Side-chain variation in a minibinder against a PilT domain protein

The target is a PilT domain protein from Sphingobacteriaceae: MAFKVLLDVNILLDFVLQRKAYEEGKTIIVWAEQGKIKGYVSPSVIQICAYWITKSYGPVKAKEILGSLLSFLDSIEIPHEQVLAAIHSSMTDVEDALLYYTALHHKLDFVISRDQHFQKNSLPSLPVLSPQEFIRLNA

The starting design is a 68-residue minibinder: QSYEALREERKELRRQAKALLDERRADLSPANVEVLEAVVASRPGRREAHIAFLVAEEPAKELLARHQ

Co-folded model of the target and the binder:
Amino acid sequence: MAFKVLLDVNILLDFVLQRKAYEEGKTIIVWAEQGKIKGYVSPSVIQICAYWITKSYGPVKAKEILGSLLSFLDSIEIPHEQVLAAIHSSMTDVEDALLYYTALHHKLDFVISRDQHFQKNSLPSLPVLSPQEFIRLNA
Amino acid sequence: QSYEALREERKELRRQAKALLDERRADLSPANVEVLEAVVASRPGRREAHIAFLVAEEPAKELLARHQ
């Protein structure tokens, strides 16, 4: 059974926009395409990606790129009650809380994020790992 | 633009990019080589490679136009 992994927006943008961490993003994206991991994204991550990809490459390209990504990354969301639980949690960053509670609700194995504060606030049963740490553990 | 027309346009782009790489690699910057290689390396059923192609498509057309 492949690990079920929630991807932070920056993993996608590093690859698509060819940012500094492009190679790490590419590795994770290729693993998700190959089925080595099962990759998930939230609708809010897709919305943020759409904004930045459109700014860089235009709306036609953005739809093509997102369509290709979503052919192997699954979109998942949470019900109202889980959104409230995220907001009322001790996590001060609302975006991180929503991502984390999405992963909890769907019983995912990892969240991948470069945000060190998010990584430090994770539970042992659902770690938030940097791309580098995740790649090292699954190489 | 029909799917067949777009597909043939992209096939021609790949052929031209490969020809430019084969003939002029030493004259191209590393960044320009990467753009052309992304176009050439795309494969059916390899969605990561297709995304890289989509990113490189317009820069590659510009490079080819300058080297006519």

The largely helical site has a hydrophobic center, including target Phe15, Val30, Ile65, Leu69 and Phe72, flanked by Glu33 at one end and Lys61 and Glu64 at the other. The binder meets it mainly through its third helix. Throughout, swapped residues are the binder's and their contact partners the target's. All structures and binding outcomes are computed, and none has been measured.

1. The first step combines Leu54Val and Glu58Asp. Leu54 rests against target Glu64 and Ile65, with a backbone hydrogen bond to Lys61, which Glu58 grazes. Bearing these swaps, the binder is predicted to bind with about unchanged strength, so the starting design stays. Val54 adds packing against Lys61, and binder His50 gains a hydrogen bond to Glu64, without evident net benefit.

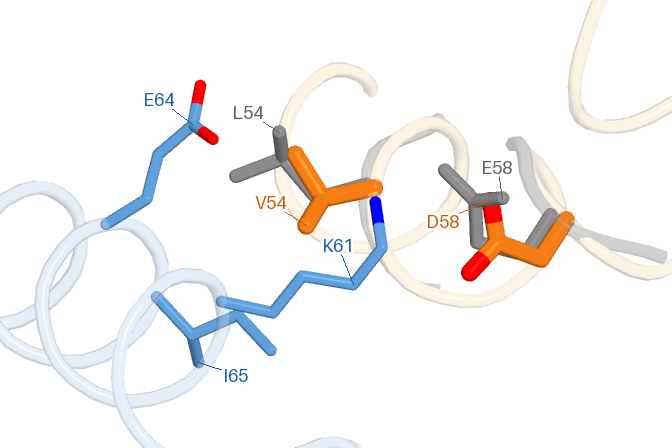
Leu54Val and Glu58Asp, with old side chains gray, new ones orange, and target Lys61, Glu64 and Ile65 blue. These views use one predicted model apiece and draw its polar contacts as dashes; the text follows the consensus of the predictions, so the two can differ.

2. Leu54Val is next paired with Glu48Val. Glu48 lies against target Phe15, Lys26 and Val30, with a backbone hydrogen bond to Glu33. This variant's predicted binding is stronger, and both swaps are kept. Val48 exchanges Lys26 for packing against Ile29, Glu33 and Phe72, while Val54 behaves as before. Valine probably suits this nonpolar patch better than a carboxylate, although neither swap is tested alone.

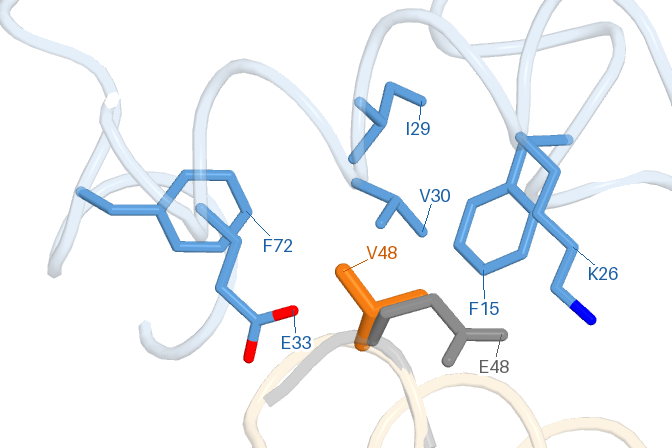
Glu48Val among target Phe15, Lys26, Ile29, Val30, Glu33 and Phe72.

3. Val48Leu alters the residue in that patch, and Val55Pro replaces a contact with target Gln18 and Tyr57. Modelled binding is severely impaired, and both swaps are dropped. No reliable bound arrangement emerges. Leucine may crowd the patch, or proline may disrupt the third helix.

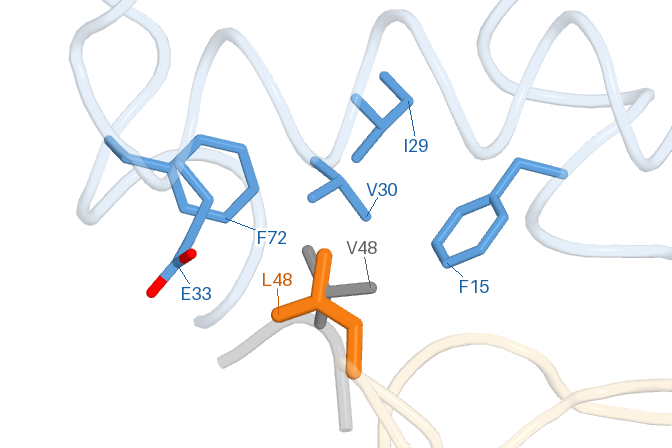
Val48Leu with target Phe15, Ile29, Val30, Glu33 and Phe72.

4. Asn32Asp changes a second-helix residue with no lasting target contact, and Glu58Asp shortens one now salt-bridged to target Lys61. With these swaps, the binder is predicted to bind more strongly and becomes the best design so far. Asp32 has no steady partner and Asp58 only brushes Lys61, so the contacts do not explain the gain.

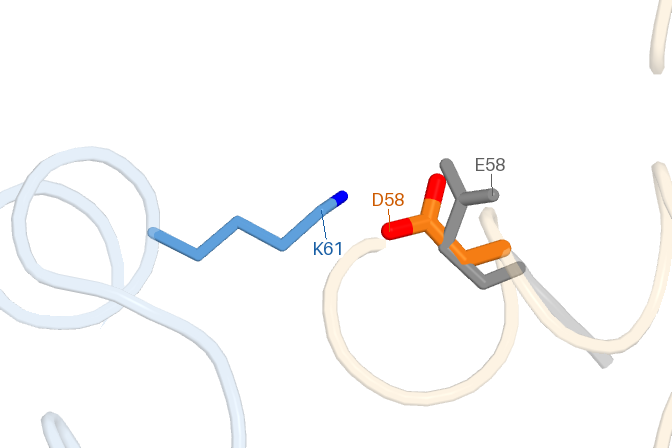
Glu58Asp beside target Lys61.

5. Val48Ile and Val54Leu enlarge the valines facing, respectively, the nonpolar patch and target Lys61, Glu64 and Ile65. Computed binding is far weaker than that of the best design so far, and the valines stay. Ile48 loses Phe15 and the backbone bond to Glu33, while Leu54 keeps valine's partners. Binder His50 loses its bond to Glu64, and binder Ile51 its contact with Ile65, suggesting that added bulk shifts the helix.

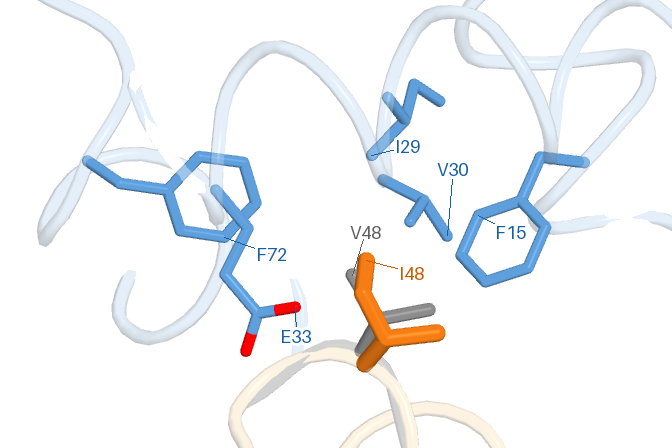
Val48Ile against target Phe15, Ile29, Val30, Glu33 and Phe72.

6. Val55Glu and Asp58Ser act where valine meets target Gln18 and Tyr57 and aspartate skims Lys61. Predicted binding is greatly impaired, so neither is retained. The binder cannot be placed with confidence. Trading a nonpolar contact for a charged group is one plausible cause, and removing a negative charge near Lys61 another.

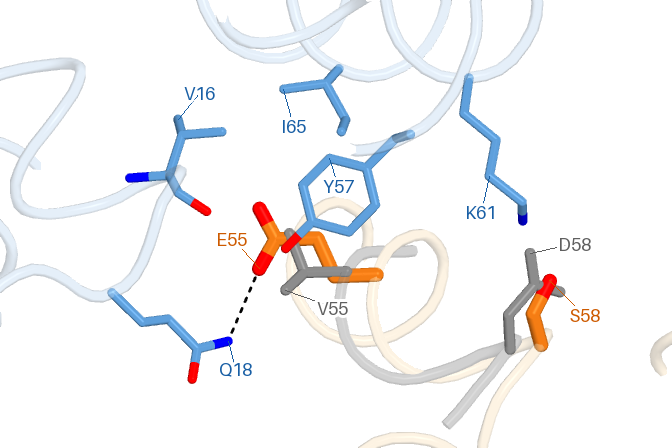
Val55Glu and Asp58Ser near target Val16, Gln18, Tyr57, Lys61 and Ile65.

7. Arg46Glu changes a loop residue that grazes target Glu33. Arg47Met replaces one that forms a salt bridge to Glu33, hydrogen-bonds to Ser71 and leans on Phe72. Bearing both, the binder is expected to bind about as strongly, and the best design so far stands. Glu46 remains peripheral, while Met47 lies against Ser68 and Phe72, packing that may offset the lost polar contacts.

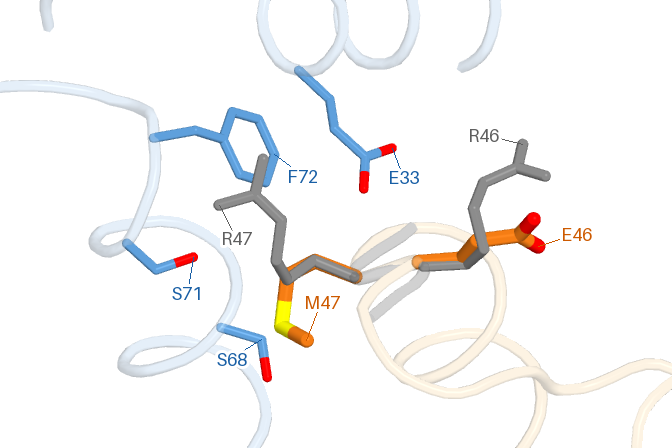
Arg46Glu and Arg47Met with target Glu33, Ser68, Ser71 and Phe72.

8. His50Ile replaces a hydrogen-bond partner of target Glu64, and Val54Asn the valine against Lys61, Glu64 and Ile65. This variant's modelled binding is much weaker, and it is set aside. Ile50 scarcely reaches Ser68, Asn54 hydrogen-bonds to Glu64 instead of packing against it, and binder Val48 loses Ile29. The new bond and contacts gained elsewhere apparently cannot replace the original fit.

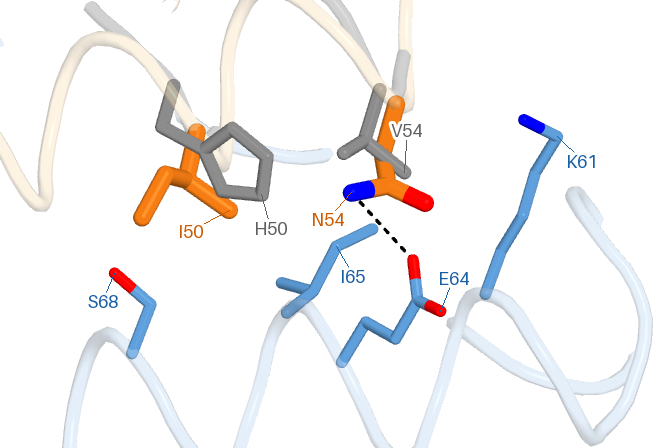
His50Ile and Val54Asn facing target Lys61, Glu64, Ile65 and Ser68.

9. Arg10Leu and Glu57Trp replace the salt-bridge partners of target Glu64 and Lys61, respectively; Arg10, on the first helix, also lies near the like-charged Lys61. Computed binding is sharply impaired, and the pair is discarded. No dependable complex is obtained. Losing both bridges probably outweighs any relief of repulsion.

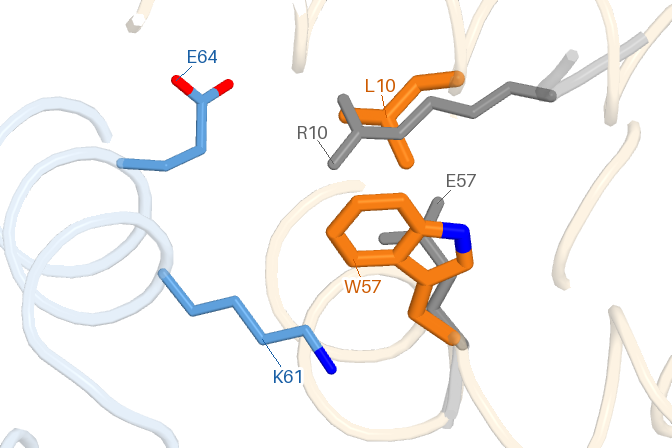
Arg10Leu and Glu57Trp beside target Lys61 and Glu64.

10. Arg10Trp and Val48Trp put tryptophan at the bridge to target Glu64 and in the patch around Phe15. So altered, the binder is predicted to bind far less strongly, and neither swap is kept. Its placement is uncertain, but an indole ring is likely too large at position 48 and cannot supply the charge at position 10.

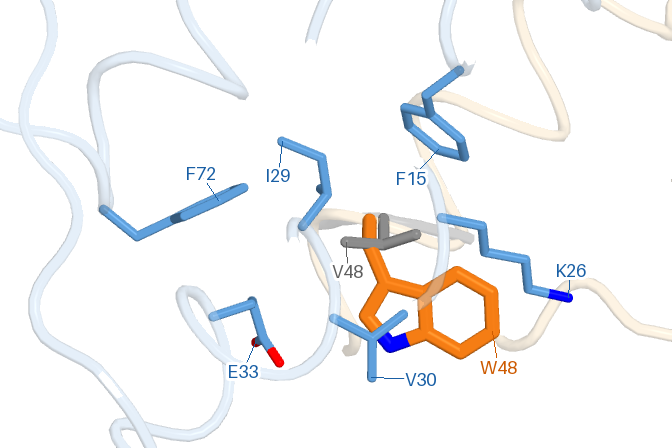
Val48Trp among target Phe15, Lys26, Ile29, Val30, Glu33 and Phe72.

11. Arg10His changes the same bridge, while Ile51Val trims a residue seated against target Phe15, Ile65, Ser68 and Leu69. Predicted binding is far weaker than that of the best design so far, which stays. The model settles on no convincing arrangement. Histidine, shorter and mostly neutral, may lose the bridge, and valine may leave a central gap.

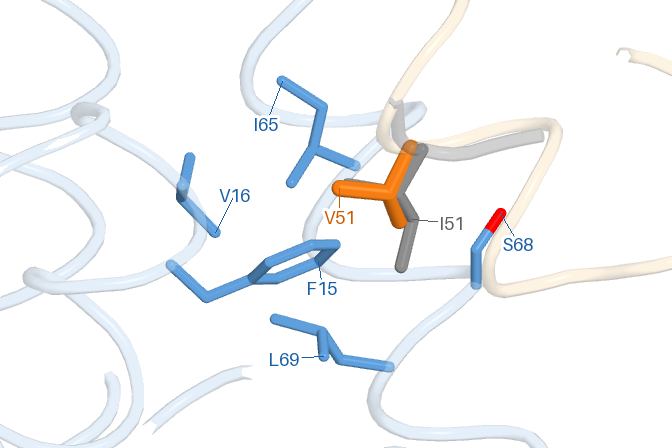
Ile51Val laid onto the earlier design's pose, with target Phe15, Val16, Ile65, Ser68 and Leu69.

12. Val48Ser and Glu57Leu alter the contact with the nonpolar patch and the bridge to target Lys61. Binding is expected to be heavily impaired, and both are dropped. Without a trustworthy complex, the cause can only be inferred: serine offers little hydrophobic surface, and leucine no charge.

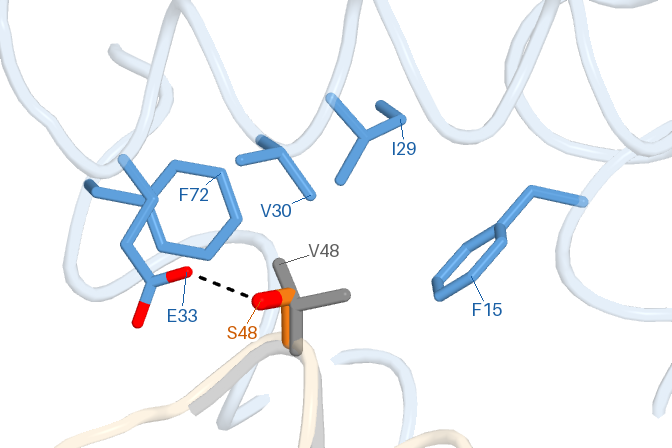
Val48Ser with target Phe15, Ile29, Val30, Glu33 and Phe72.

13. Arg10Tyr and Val54Phe replace two residues touching target Glu64, one by a salt bridge and one by packing. Carrying these rings, the binder is predicted to bind much less strongly and is not taken forward. The new contacts are unresolved, but tyrosine lacks the positive charge and phenylalanine may crowd Lys61 and Ile65.

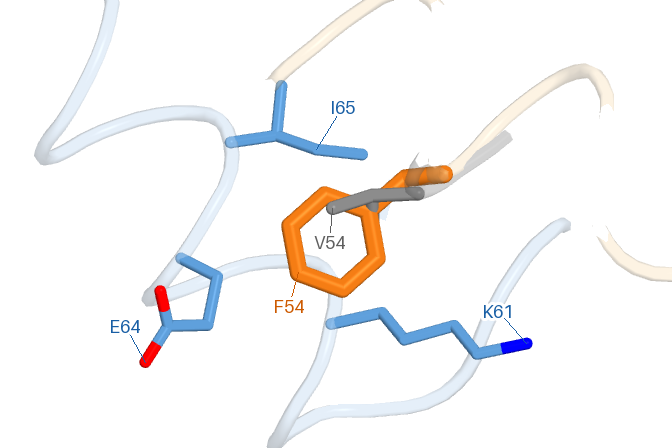
Val54Phe facing target Lys61, Glu64 and Ile65.

14. Arg47Gln and Glu57Leu replace the residues bridging to target Glu33 and Lys61. This variant's computed binding is far weaker, and it is discarded. Gln47 hydrogen-bonds to Ser68 and touches Phe72, while Leu57 merely rests against Lys61. Binder Arg10 loses its bridge to Glu64, and binder Val54 its Glu64 packing and backbone bond to Lys61. Since step 7 tolerates losing Arg47, Glu57Leu is the likelier cause.

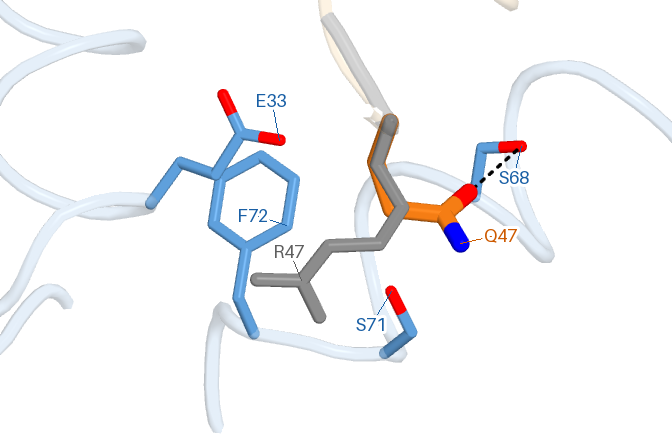
Arg47Gln near target Glu33, Ser68, Ser71 and Phe72.

15. Arg10Tyr returns with Val48Pro, changing the bridge to target Glu64 and the contact with the patch around Phe15. Modelled binding is severely impaired, and neither swap is adopted. No binding position is assigned confidently. Besides the missing charge, proline may distort the backbone or fill the patch poorly.

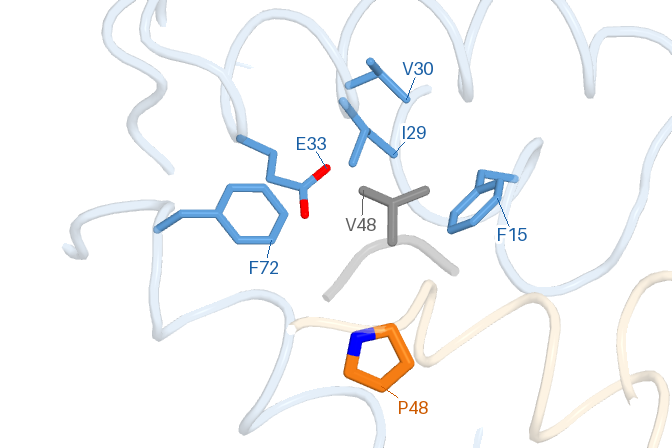
Val48Pro laid onto the earlier design's pose, with target Phe15, Ile29, Val30, Glu33 and Phe72.

16. Val40Ala changes a second-helix residue without steady target contact, and Arg47Pro the arginine engaging target Glu33, Ser71 and Phe72. Bearing these swaps, the binder is predicted to bind more strongly, and both are kept. Pro47 gives up the polar bonds and nestles against Glu33, Ser68 and Phe72; binder His50 gains packing against Glu64, while binder Val48 loses Ile29. Proline may stabilize the start of the third helix, though Ala40 could also contribute.

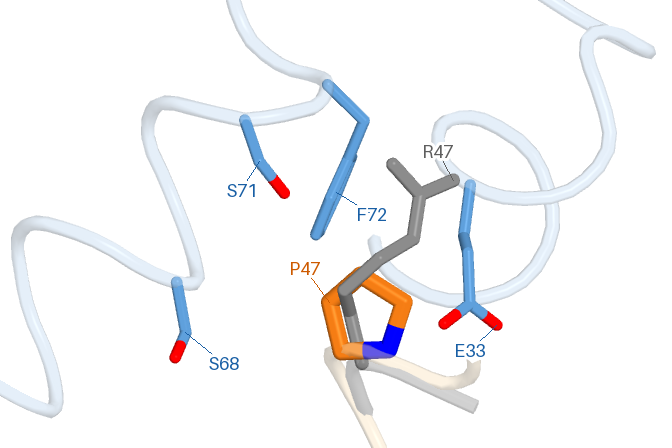
Arg47Pro against target Glu33, Ser68, Ser71 and Phe72.

The best design overall carries Asn32Asp, Val40Ala, Arg47Pro, Glu48Val, Leu54Val and Glu58Asp, and is predicted to bind far more strongly than the start.

Its sequence is: QSYEALREERKELRRQAKALLDERRADLSPADVEVLEAVAASRPGRPVAHIAFVVAEDPAKELLARHQ

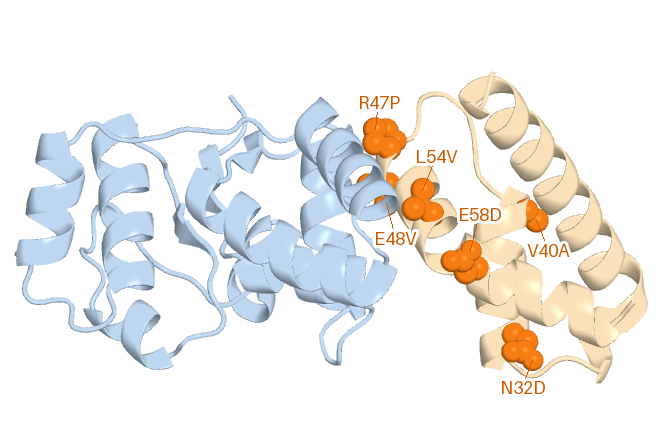
The final complex, with the target pale blue, the binder pale orange and side chains differing from the start as orange spheres.

Against this target, the predictions favor a helix with a compact nonpolar face: binder Pro47 and Val48 against target Phe72 and its neighbors, Ile51 against target Phe15, Ile65 and Leu69, Val54 against target Ile65, and Val55 against target Tyr57. Around that face they favor complementary polar groups: binder Arg10 and His50 for target Glu64, and binder Glu57 and Asp58 for target Lys61. Binder Arg46 bridges to target Glu33 in the final model, although positive charge at that end appears less important.

The predictions disfavor variants with larger or polar side chains at binder positions 48 and 54, a smaller one at 51, proline at 48 or 55, glutamate at 55, or no charge at 10 or 57. Because every step pairs two swaps, these preferences for single positions remain inferences.